Student: The target is the twitching motility protein PilT from Sulfolobaceae.
Target sequence: MGSGGSIGVLIDTNILLYVYDKADPFNAILDKFEYKPRFYIHKLVLNELDMLQSKYKKSTKIQSKVNVAKEYLEVFRGWWELIDLYSDLPTDDALIATSKTMGLILFTNDEELRHRALKENIEIIFMGRGGKIIKSFHTI
Starting nanobody, numbered straight along its chain: QVQLQESGGGLVQAGGSLRLSCAASGSIAGAKRVGWYRQAPGKQREFVAISTVDGTESAGSVKGRFTISRDNAKNTVYLQMNSLEPEDTAVYYCNVQIGLVWYWGQGTQVTVSA

This is the structural model for those sequences.
């Protein structure tokens, strides 16, 4: 698909954790745009999944949420690429900086992160009621 | 739409250098971002370097060794690769962003022997 071009989407941790609750974020985006964008998973997002498992070893629910998120990423391995930029920053800061530098749309349901991203003129996607994809455009 | 073609790949000994070129079929003067990615056998494609209006950034694994540049007059993006290691062996792809849309090249093979 070299001549057609594509957009890029950076996925936040909370989106992956929703897979436990039957969300299907990669297919939801594909259905919304009617083509598959290039998905990116930040190294720090993967580290957060590991940290949740390490911190809450006794919580069956947290272990299940993270295992489902990890299994989802393996099933869709051909759809996403790893990105390791600004990894010395806290995760939310790294996601903002990475989205800005790489010209990526940020996919997150975290309200605070959404507000910060909007202030930086980053395009945002979030999941609304019923798993509906909502694209937030903030043109200046 | 823009078509991209990488060149300059090949076989090189560890510690050596290569310069990759990426020729564009149309003007890249208006491109917001130009970048390089790579994919090693059996691995996912990964970010290598990007140039934006704010400067350049590189993946940690290549920082200090690889330098991205571009020549808008020649419609060409470059990747200077120094101190090459066997772990740098991969197919290297360039890309450019016009608007929100990224266009990708077909790749060039770089092989670094021990």
């Amino acid at each position: 698909m070299g001549s057609g071009g594509s957009i890029g989407v950076l996925i936040d941790t909370n989106i992956l954790l929703y897979v436990y609750d039957k969300a299907d974020p990669f297919n939801a985006i594909l259905d919304k745009f009617e083509y598959k964008p290039r998905f990116y998973i930040h190294k720090l997002v993967l580290n957060e999944l590991d940290m949740l498992q390490s911190k809450y070893k006794k919580s069956t629910k947290i272990q299940s949420k993270v295992n489902v998120a990890k299994e989802y990423l393996e099933v869709f391995r051909g759809w996403w690429e790893l990105i390791d930029l600004y990894s010395d920053l806290p995760t939310d800061d790294a996601l903002i900086a990475t989205s800005k530098t790489m010209g990526l749309i940020l996919f997150t349901n975290d309200e605070e992160l959404r507000h910060r991203a909007l202030k930086e003129n980053i395009e945002i996607i979030f999941m609304g009621r019923g798993g509906k994809i909502i694209k937030s455009f903030h043109t200046i | 739409q823009v078509q991209l073609q990488e060149s300059g790949g090949g076989l090189v000994q560890a510690g050596g250098s290569l310069r990759l070129s990426c020729a564009a079929s149309g003007s890249i003067a208006g491109a917001k971002r130009v970048g390089w990615y790579r994919q090693a056998p059996g691995k996912q494609r990964e970010f290598v370097a990007i140039s934006t209006v704010d400067g350049t950034e590189s993946a940690g694994s290549v920082k200090g060794r690889f330098t991205i540049s571009r020549d808008n007059a020649k419609n060409t993006v470059y990747l200077q690769m120094n101190s090459l290691e066997p772990e740098d062996t991969a197919v290297y792809y360039c890309n450019v962003q016009i608007g929100l849309v990224w266009y990708w090249g077909q790749g060039t093979q770089v092989t670094v022997s021990a």

Tutor: Every structure and every effect discussed here comes from computation on the modelled interface; none was measured in an experiment.

Student: The first swap is R33H. Arg33 sits in CDR1, where its side chain hydrogen-bonds to the backbone of the target's Lys100 and Thr101 and lies against Thr101, Met102 and Gly103. Does binding rise?

Tutor: No, it is predicted to fall, and by a large margin, so the parent stays as it is. The model is too uncertain to show what His33 touches. A likely reason is that His is shorter than Arg and mostly uncharged, so it may not replace those backbone hydrogen bonds.

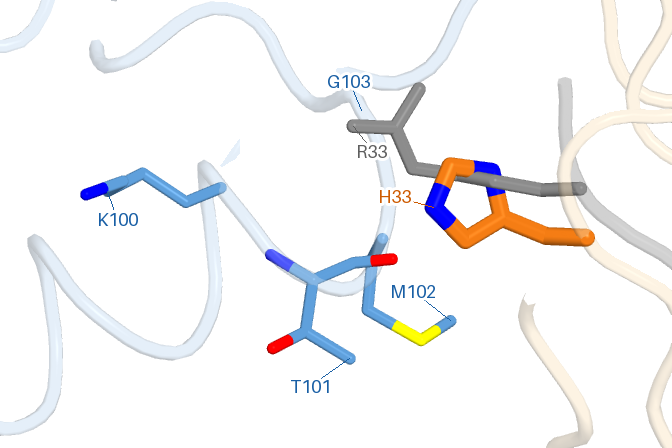
R33H in close-up, with the old side chain in gray, the new one in orange and the target's Lys100, Thr101, Met102 and Gly103 in blue. Dashes in these pictures mark polar contacts in a single prediction; some don't hold up in repeat predictions, and the text doesn't count them.

Student: Next is R33P/A59P. Arg33 has the contacts we just covered, and Ala59, in CDR2, only grazes the target's Asp84. Is the double variant predicted to improve on the parent?

Tutor: No, it is a large step backward in the predictions, and the parent is kept. Neither proline can be placed reliably. Pro has no polar side chain to hydrogen-bond as Arg33 does, which probably hurts, but the round can't separate that loss from any effect of A59P.

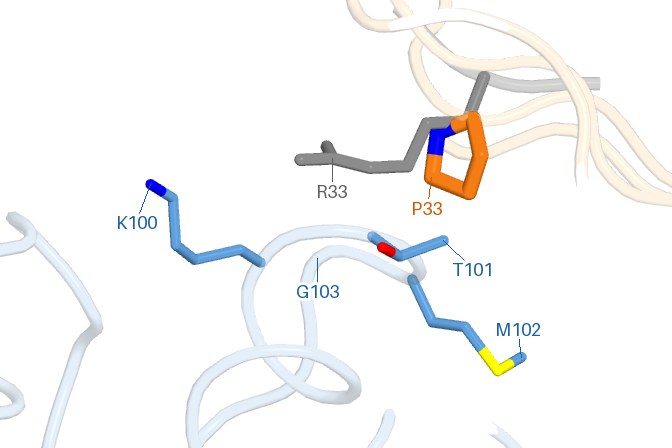
The R33P part of R33P/A59P, near the target's Lys100, Thr101, Met102 and Gly103.

Student: Now G55Q, also in CDR2. Gly55 has no steady contact with the target. Does the swap disrupt the association?

Tutor: No, the association is predicted to be promoted, plainly though not hugely, and G55Q is carried forward into the parent. Gln55 makes light contact with the target's Tyr86 and Thr101. A longer, polar side chain can reach what Gly can't, but that is a thin explanation, because a few contacts elsewhere are lost, including Tyr37 against the target's Tyr40.

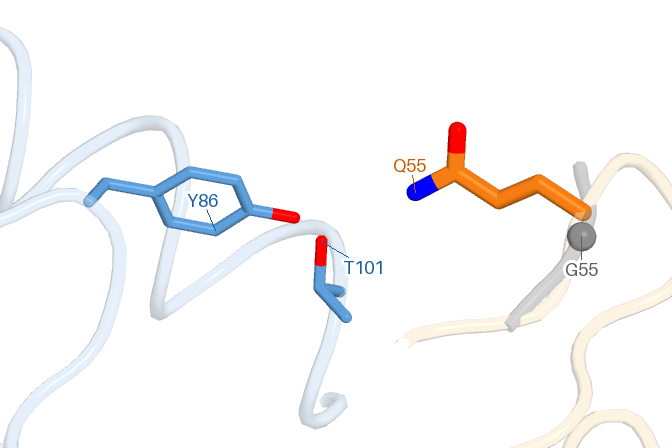
G55Q beside the target's Tyr86 and Thr101.

Student: On that new parent, Y103L. The binder's Tyr103, in CDR3, rests on the target's Gly4 and Gly5. Does binding go up?

Tutor: No, the prediction is a steep drop, and the parent is unchanged. The model gives no dependable position for Leu103. Leu is greasy but has neither the aromatic ring nor the hydroxyl of Tyr, and the flat ring may be what suits a glycine surface.

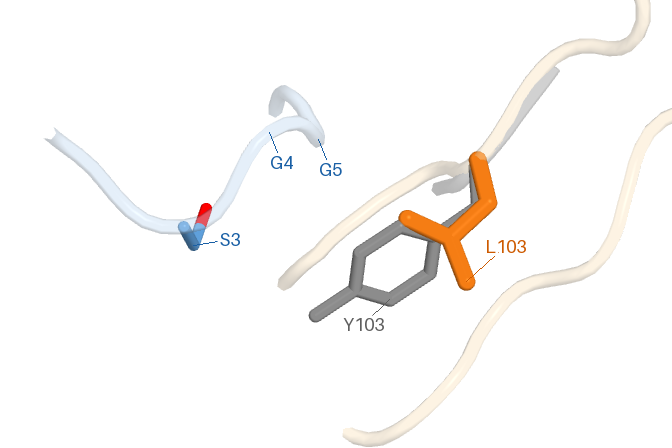
Y103L, laid onto the earlier design's pose, near the target's Ser3, Gly4 and Gly5.

Student: T52Y, then. Thr52 is in CDR2 and just brushes the target's Thr101. Would the variant be predicted to beat the parent?

Tutor: No, it is predicted to be far weaker, and it is dropped. Where Tyr52 settles is unclear. Tyr is much bulkier than Thr, so crowding is a reasonable guess, though the model can't confirm it.

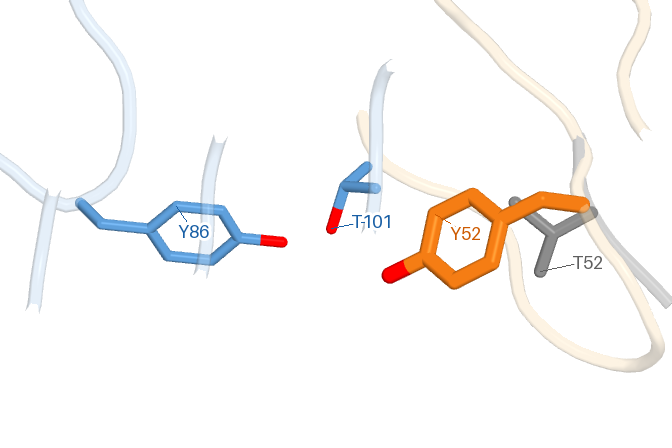
T52Y, laid onto the earlier design's pose, with the target's Tyr86 and Thr101.

Student: Back to CDR3 with Y103R. Tyr103 still lies on Gly4 and Gly5 in the parent. Does Arg disturb the association?

Tutor: Yes, severely, according to the predictions, so Tyr103 stays. Again the modelled contacts are too unsure to read. Arg is long enough to reach the target, but it swaps an aromatic ring for a flexible charged chain, and the two glycines have no side chains to pair with that charge.

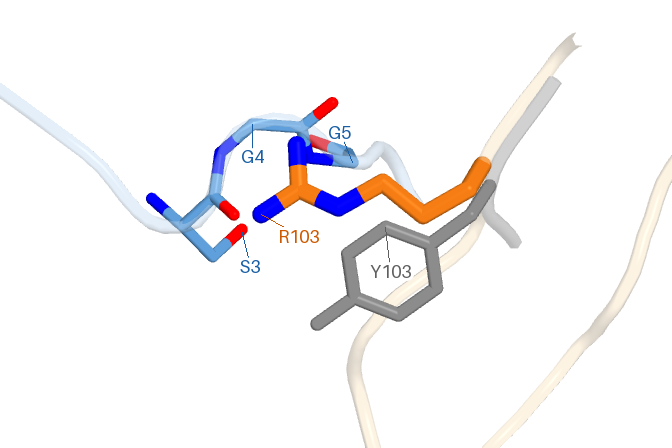
Y103R, laid onto the earlier design's pose, facing the target's Ser3, Gly4 and Gly5.

Student: L100V is also in CDR3. Leu100 sits against the target's Glu123. Does binding improve?

Tutor: Yes, the predicted gain is large, and L100V joins G55Q in the parent. Val100 leaves Glu123 and lightly meets the target's Ser6 and Ile7. Less greasy bulk beside an acidic residue may help. The rest of the interface also rearranges: Arg45 gains a backbone-to-backbone hydrogen bond with the target's Leu82, while Gln97 loses its hydrogen bond to the backbone of Gly103. The benefit may not come from position 100 alone.

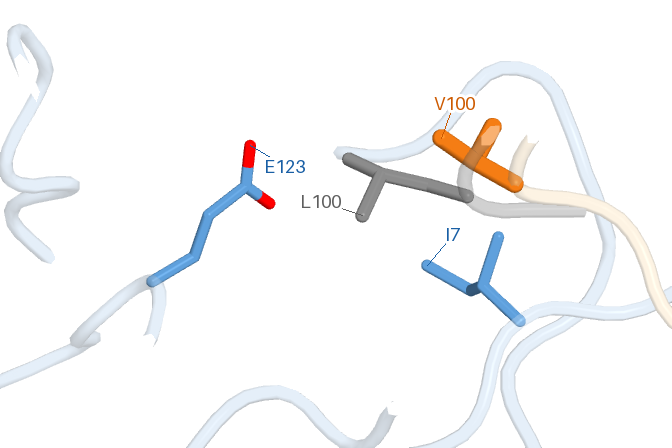
L100V with the target's Ile7 and Glu123.

Student: T52V returns to CDR2, where Thr52 touches Thr101 only lightly. Is this one predicted to be an improvement?

Tutor: No, it is a big predicted step back, and the parent holds. Oddly, Val52 sits more firmly against Thr101 than Thr52 did. Val is close to Thr in size but lacks its hydroxyl, so bulk can't be the whole story at this position. The hydrogen bond between Gln55 and the target's Tyr86 disappears, but the contacts don't really account for so large a fall.

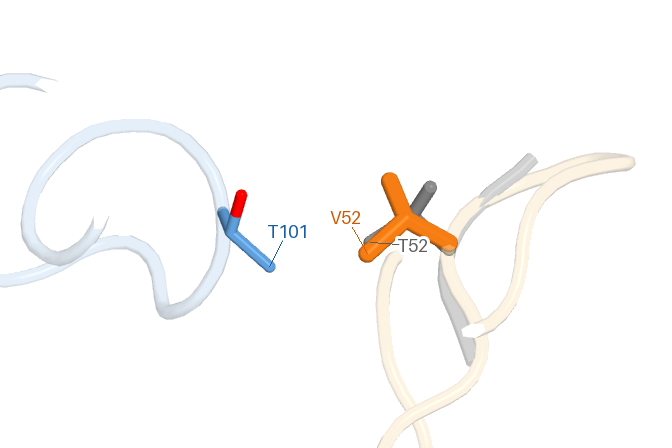
T52V beside the target's Thr101.

Student: R33F/E57F changes two loops. Arg33 keeps its hydrogen bonds to the backbone of Lys100 and Thr101, and Glu57, in CDR2, lies along the target's Leu85 and Tyr86. Does the pair upset the association?

Tutor: Yes, badly, by the predictions, and neither change is kept. Neither Phe has a trustworthy placement. Phe33 can't hydrogen-bond through its side chain as Arg does, which is a likely cost, but E57F is never tested separately here, so its share is unknown.

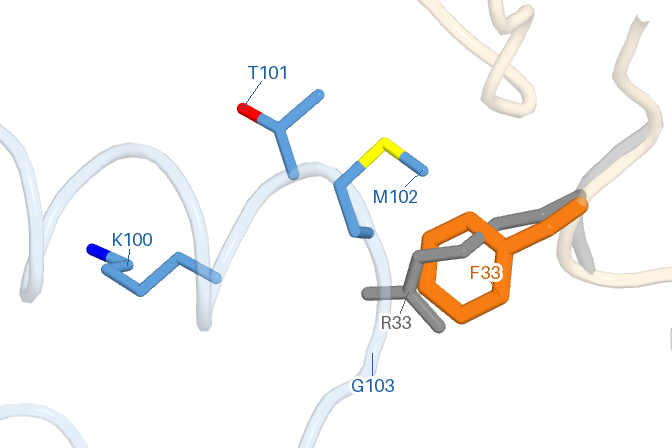
The R33F part of R33F/E57F, laid onto the earlier design's pose, with the target's Lys100, Thr101, Met102 and Gly103.

Student: R33Y/V101I puts a hydroxyl on the ring at position 33. It also alters Val101 in CDR3, which nestles against the target's Gly5, Ser6 and Tyr35. Does binding rise?

Tutor: No, it is predicted to fall, plainly but less drastically than with the other Arg33 swaps so far. The parent stands. Tyr33 meets Met102 and hydrogen-bonds to the backbone of Gly103, so some polar contact survives. Ile101, however, has no steady contact, and the whole pose shifts, so the blame can't be divided between the two.

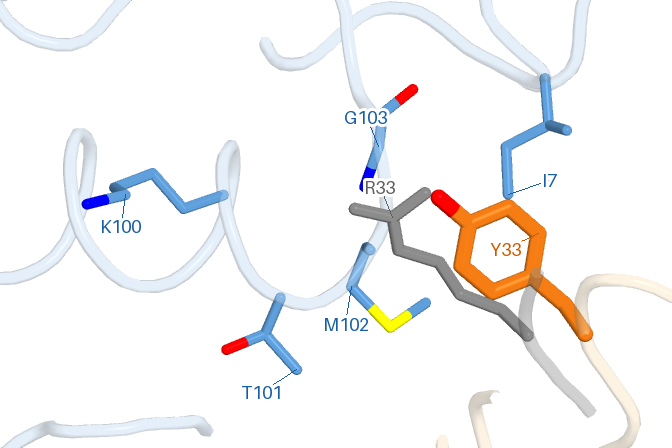
The R33Y part of R33Y/V101I, with the target's Ile7, Lys100, Thr101, Met102 and Gly103.

Student: What about R33G, which removes the Arg33 side chain and everything it does at Lys100 through Gly103? Is it predicted to be better than the parent?

Tutor: No, it is far worse in the predictions, and Arg33 remains. Gly33 has no steady contact, and Ile50 also loses its hold on Thr101. With no side chain there is nothing to make the hydrogen bonds Arg33 provided, which fits the earlier losses at this position.

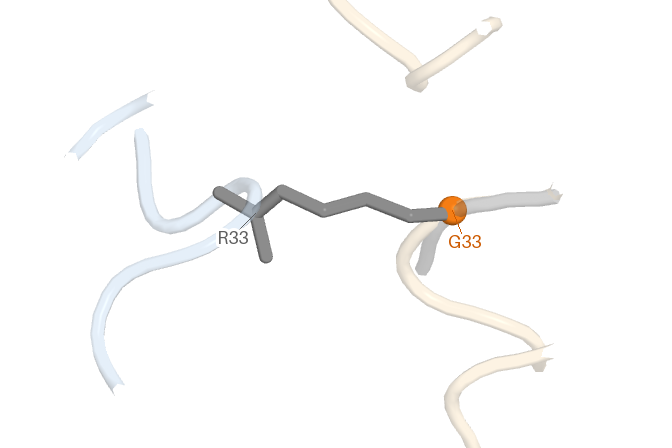
R33G, with the old binder laid onto the new pose; no target residue is close enough to be drawn.

Student: I50T is next. Ile50, in CDR2, presses against the target's Thr101 and Met102. Does Thr there weaken the association?

Tutor: Yes, markedly, in the predictions, so Ile50 stays. Thr50's contacts can't be read with confidence. Thr is smaller and more polar, so it probably offers Met102 less greasy surface.

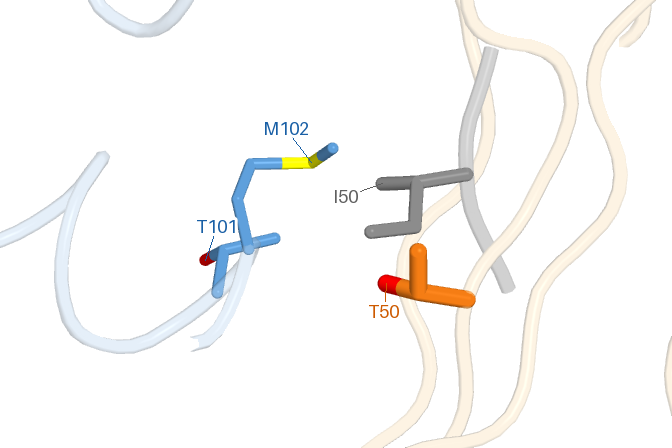
I50T with the target's Thr101 and Met102.

Student: Y103I tries another greasy residue in place of the Tyr on Gly4 and Gly5. Does binding increase?

Tutor: No, it is predicted to drop sharply, and the parent is kept. The placement of Ile103 is unreliable. Like Leu and Arg, Ile has no aromatic ring, so the ring remains the best guess at what matters.

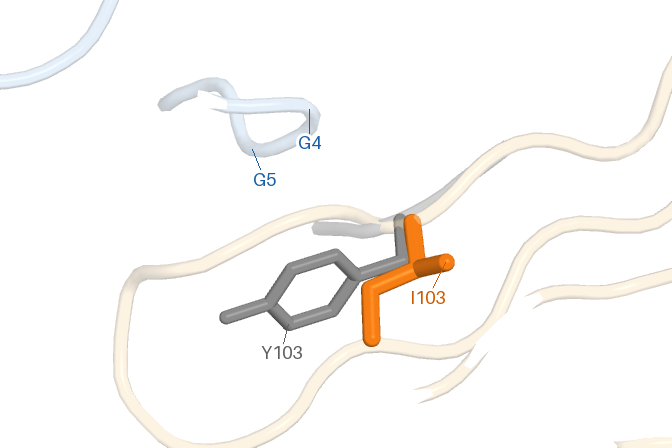
Y103I, laid onto the earlier design's pose, near the target's Gly4 and Gly5.

Student: Q55G would undo an earlier swap. In the present parent, Gln55 hydrogen-bonds to the target's Tyr86. Is the reversal predicted to help?

Tutor: It is predicted to be roughly equal, so the parent keeps Gln55. Gly55 has no steady contact and Glu57 lets go of Leu85, but Tyr37 gains a hydrogen bond to the target's Tyr40, which may offset the loss. The value of Gln55 seems to depend on the rest of the design: it helped before L100V, and counts for little after it.

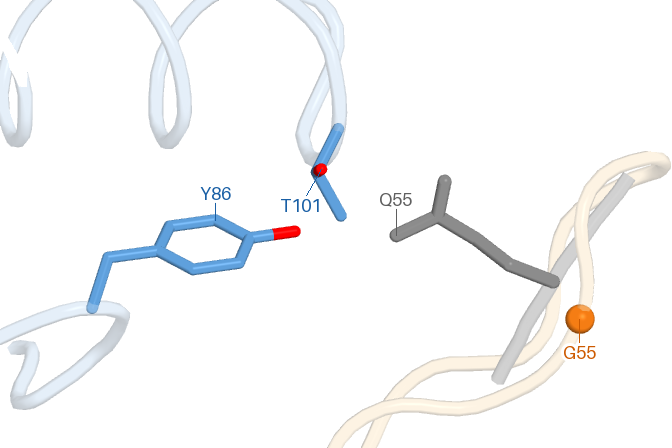
Q55G with the target's Tyr86 and Thr101.

Student: R33G/I50M removes Arg33's side chain again and exchanges Ile50, the residue against Thr101 and Met102, for Met. Does this pair disrupt the association?

Tutor: Yes, heavily, by the predictions, and both are dropped. Neither new residue is placed with confidence. R33G alone was already very costly, so the missing Arg is probably a large part of it. The round says little about Met50 beyond its failure to rescue the design.

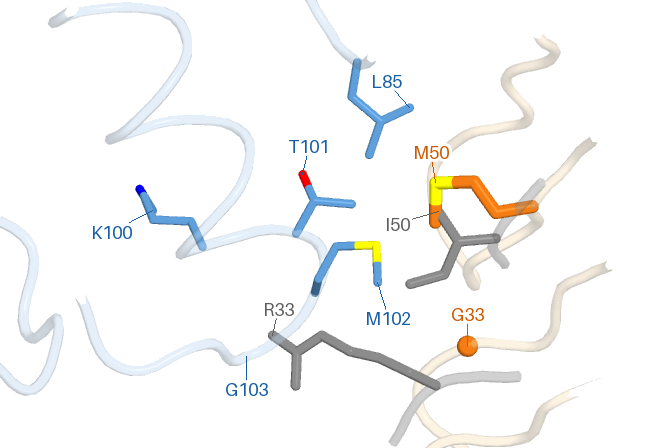
R33G/I50M with the target's Leu85, Lys100, Thr101, Met102 and Gly103.

Student: Q55L/Y103T changes the Gln bonded to Tyr86 and the Tyr on Gly4 and Gly5 together. Does binding climb?

Tutor: No, a large fall is predicted, and the parent is unchanged. Leu55 only skims Tyr86 and Thr101, Thr103 finds no steady contact, and Trp102 loses its backbone-to-backbone hydrogen bond with the target's Ser6. Losing the Tyr103 ring is the likelier culprit, since Q55G cost almost nothing, but Q55L was not tried alone.

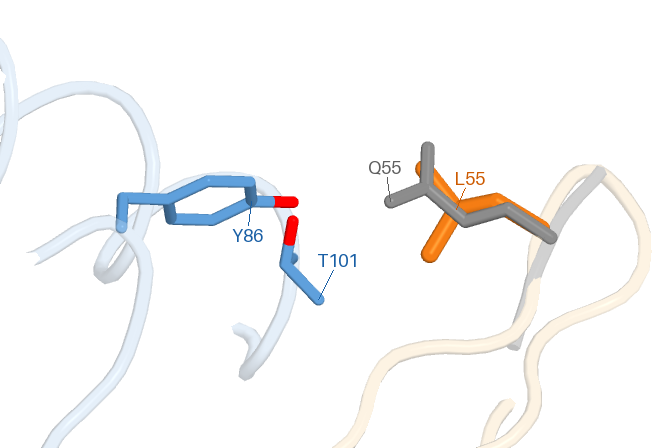
The Q55L part of Q55L/Y103T, with the target's Tyr86 and Thr101.

Student: V53A/V100R pairs a CDR2 residue that has no steady contact, Val53, with Val100, which lightly meets Ser6 and Ile7. Is it predicted to be an improvement on the parent?

Tutor: Yes, a plain one, and both changes are carried forward. Ala53 still makes no steady contact. Arg100 lies against Ile7 and forms a salt bridge with Glu123, so opposite charges probably explain much of the gain, though V53A was not tested apart from it.

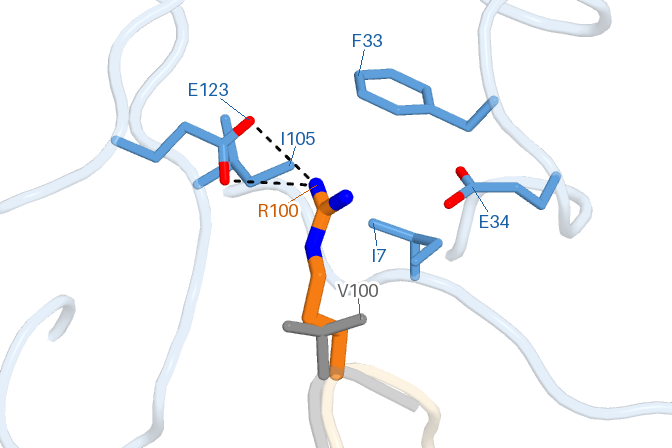
The V100R part of V53A/V100R, with the target's Ile7, Phe33, Glu34, Ile105 and Glu123.

Student: So which design is the best overall?

Tutor: This last parent, which differs from the start by V53A, G55Q and L100R and is predicted to be far stronger than it.
Final sequence: QVQLQESGGGLVQAGGSLRLSCAASGSIAGAKRVGWYRQAPGKQREFVAISTADQTESAGSVKGRFTISRDNAKNTVYLQMNSLEPEDTAVYYCNVQIGRVWYWGQGTQVTVSA

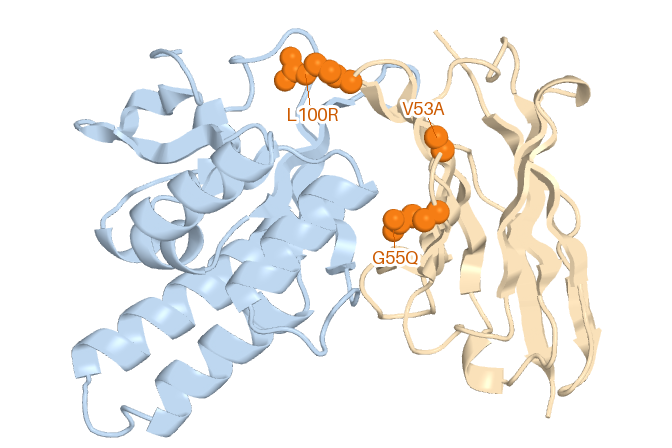
The whole final complex, with the target in pale blue, the binder in pale orange and the side chains that differ from the start as orange spheres.

Student: What does this target want from a binder?

Tutor: The predictions favor a long, positively charged side chain at position 33 that can hydrogen-bond to the backbone around Lys100 and Thr101. His, Phe, Pro, Gly and Tyr all did worse there, though Phe, Pro and Tyr came only with a second change. They favor an aromatic Tyr at 103 over the target's Gly4 and Gly5; Leu, Ile and Arg failed, as did Thr alongside Q55L. At 50, keep a greasy residue such as Ile against Met102, and avoid Thr.

At position 100, facing Glu123, Val looked better than Leu, and Arg better still, with the caveat that V53A came with it. Keep Thr at 52, since both a bulkier Tyr and a similar-sized Val were costly, for reasons the contacts leave open. Position 55 is forgiving: Gln can reach Tyr86, but Gly does about as well in the later design. Glu57 and Val101 were changed only in company, so their own worth is unsettled. Framework residues such as Gln44, Arg45 and Phe47 also make many of the modelled contacts, but none was varied, so leaving them alone is caution rather than a tested lesson.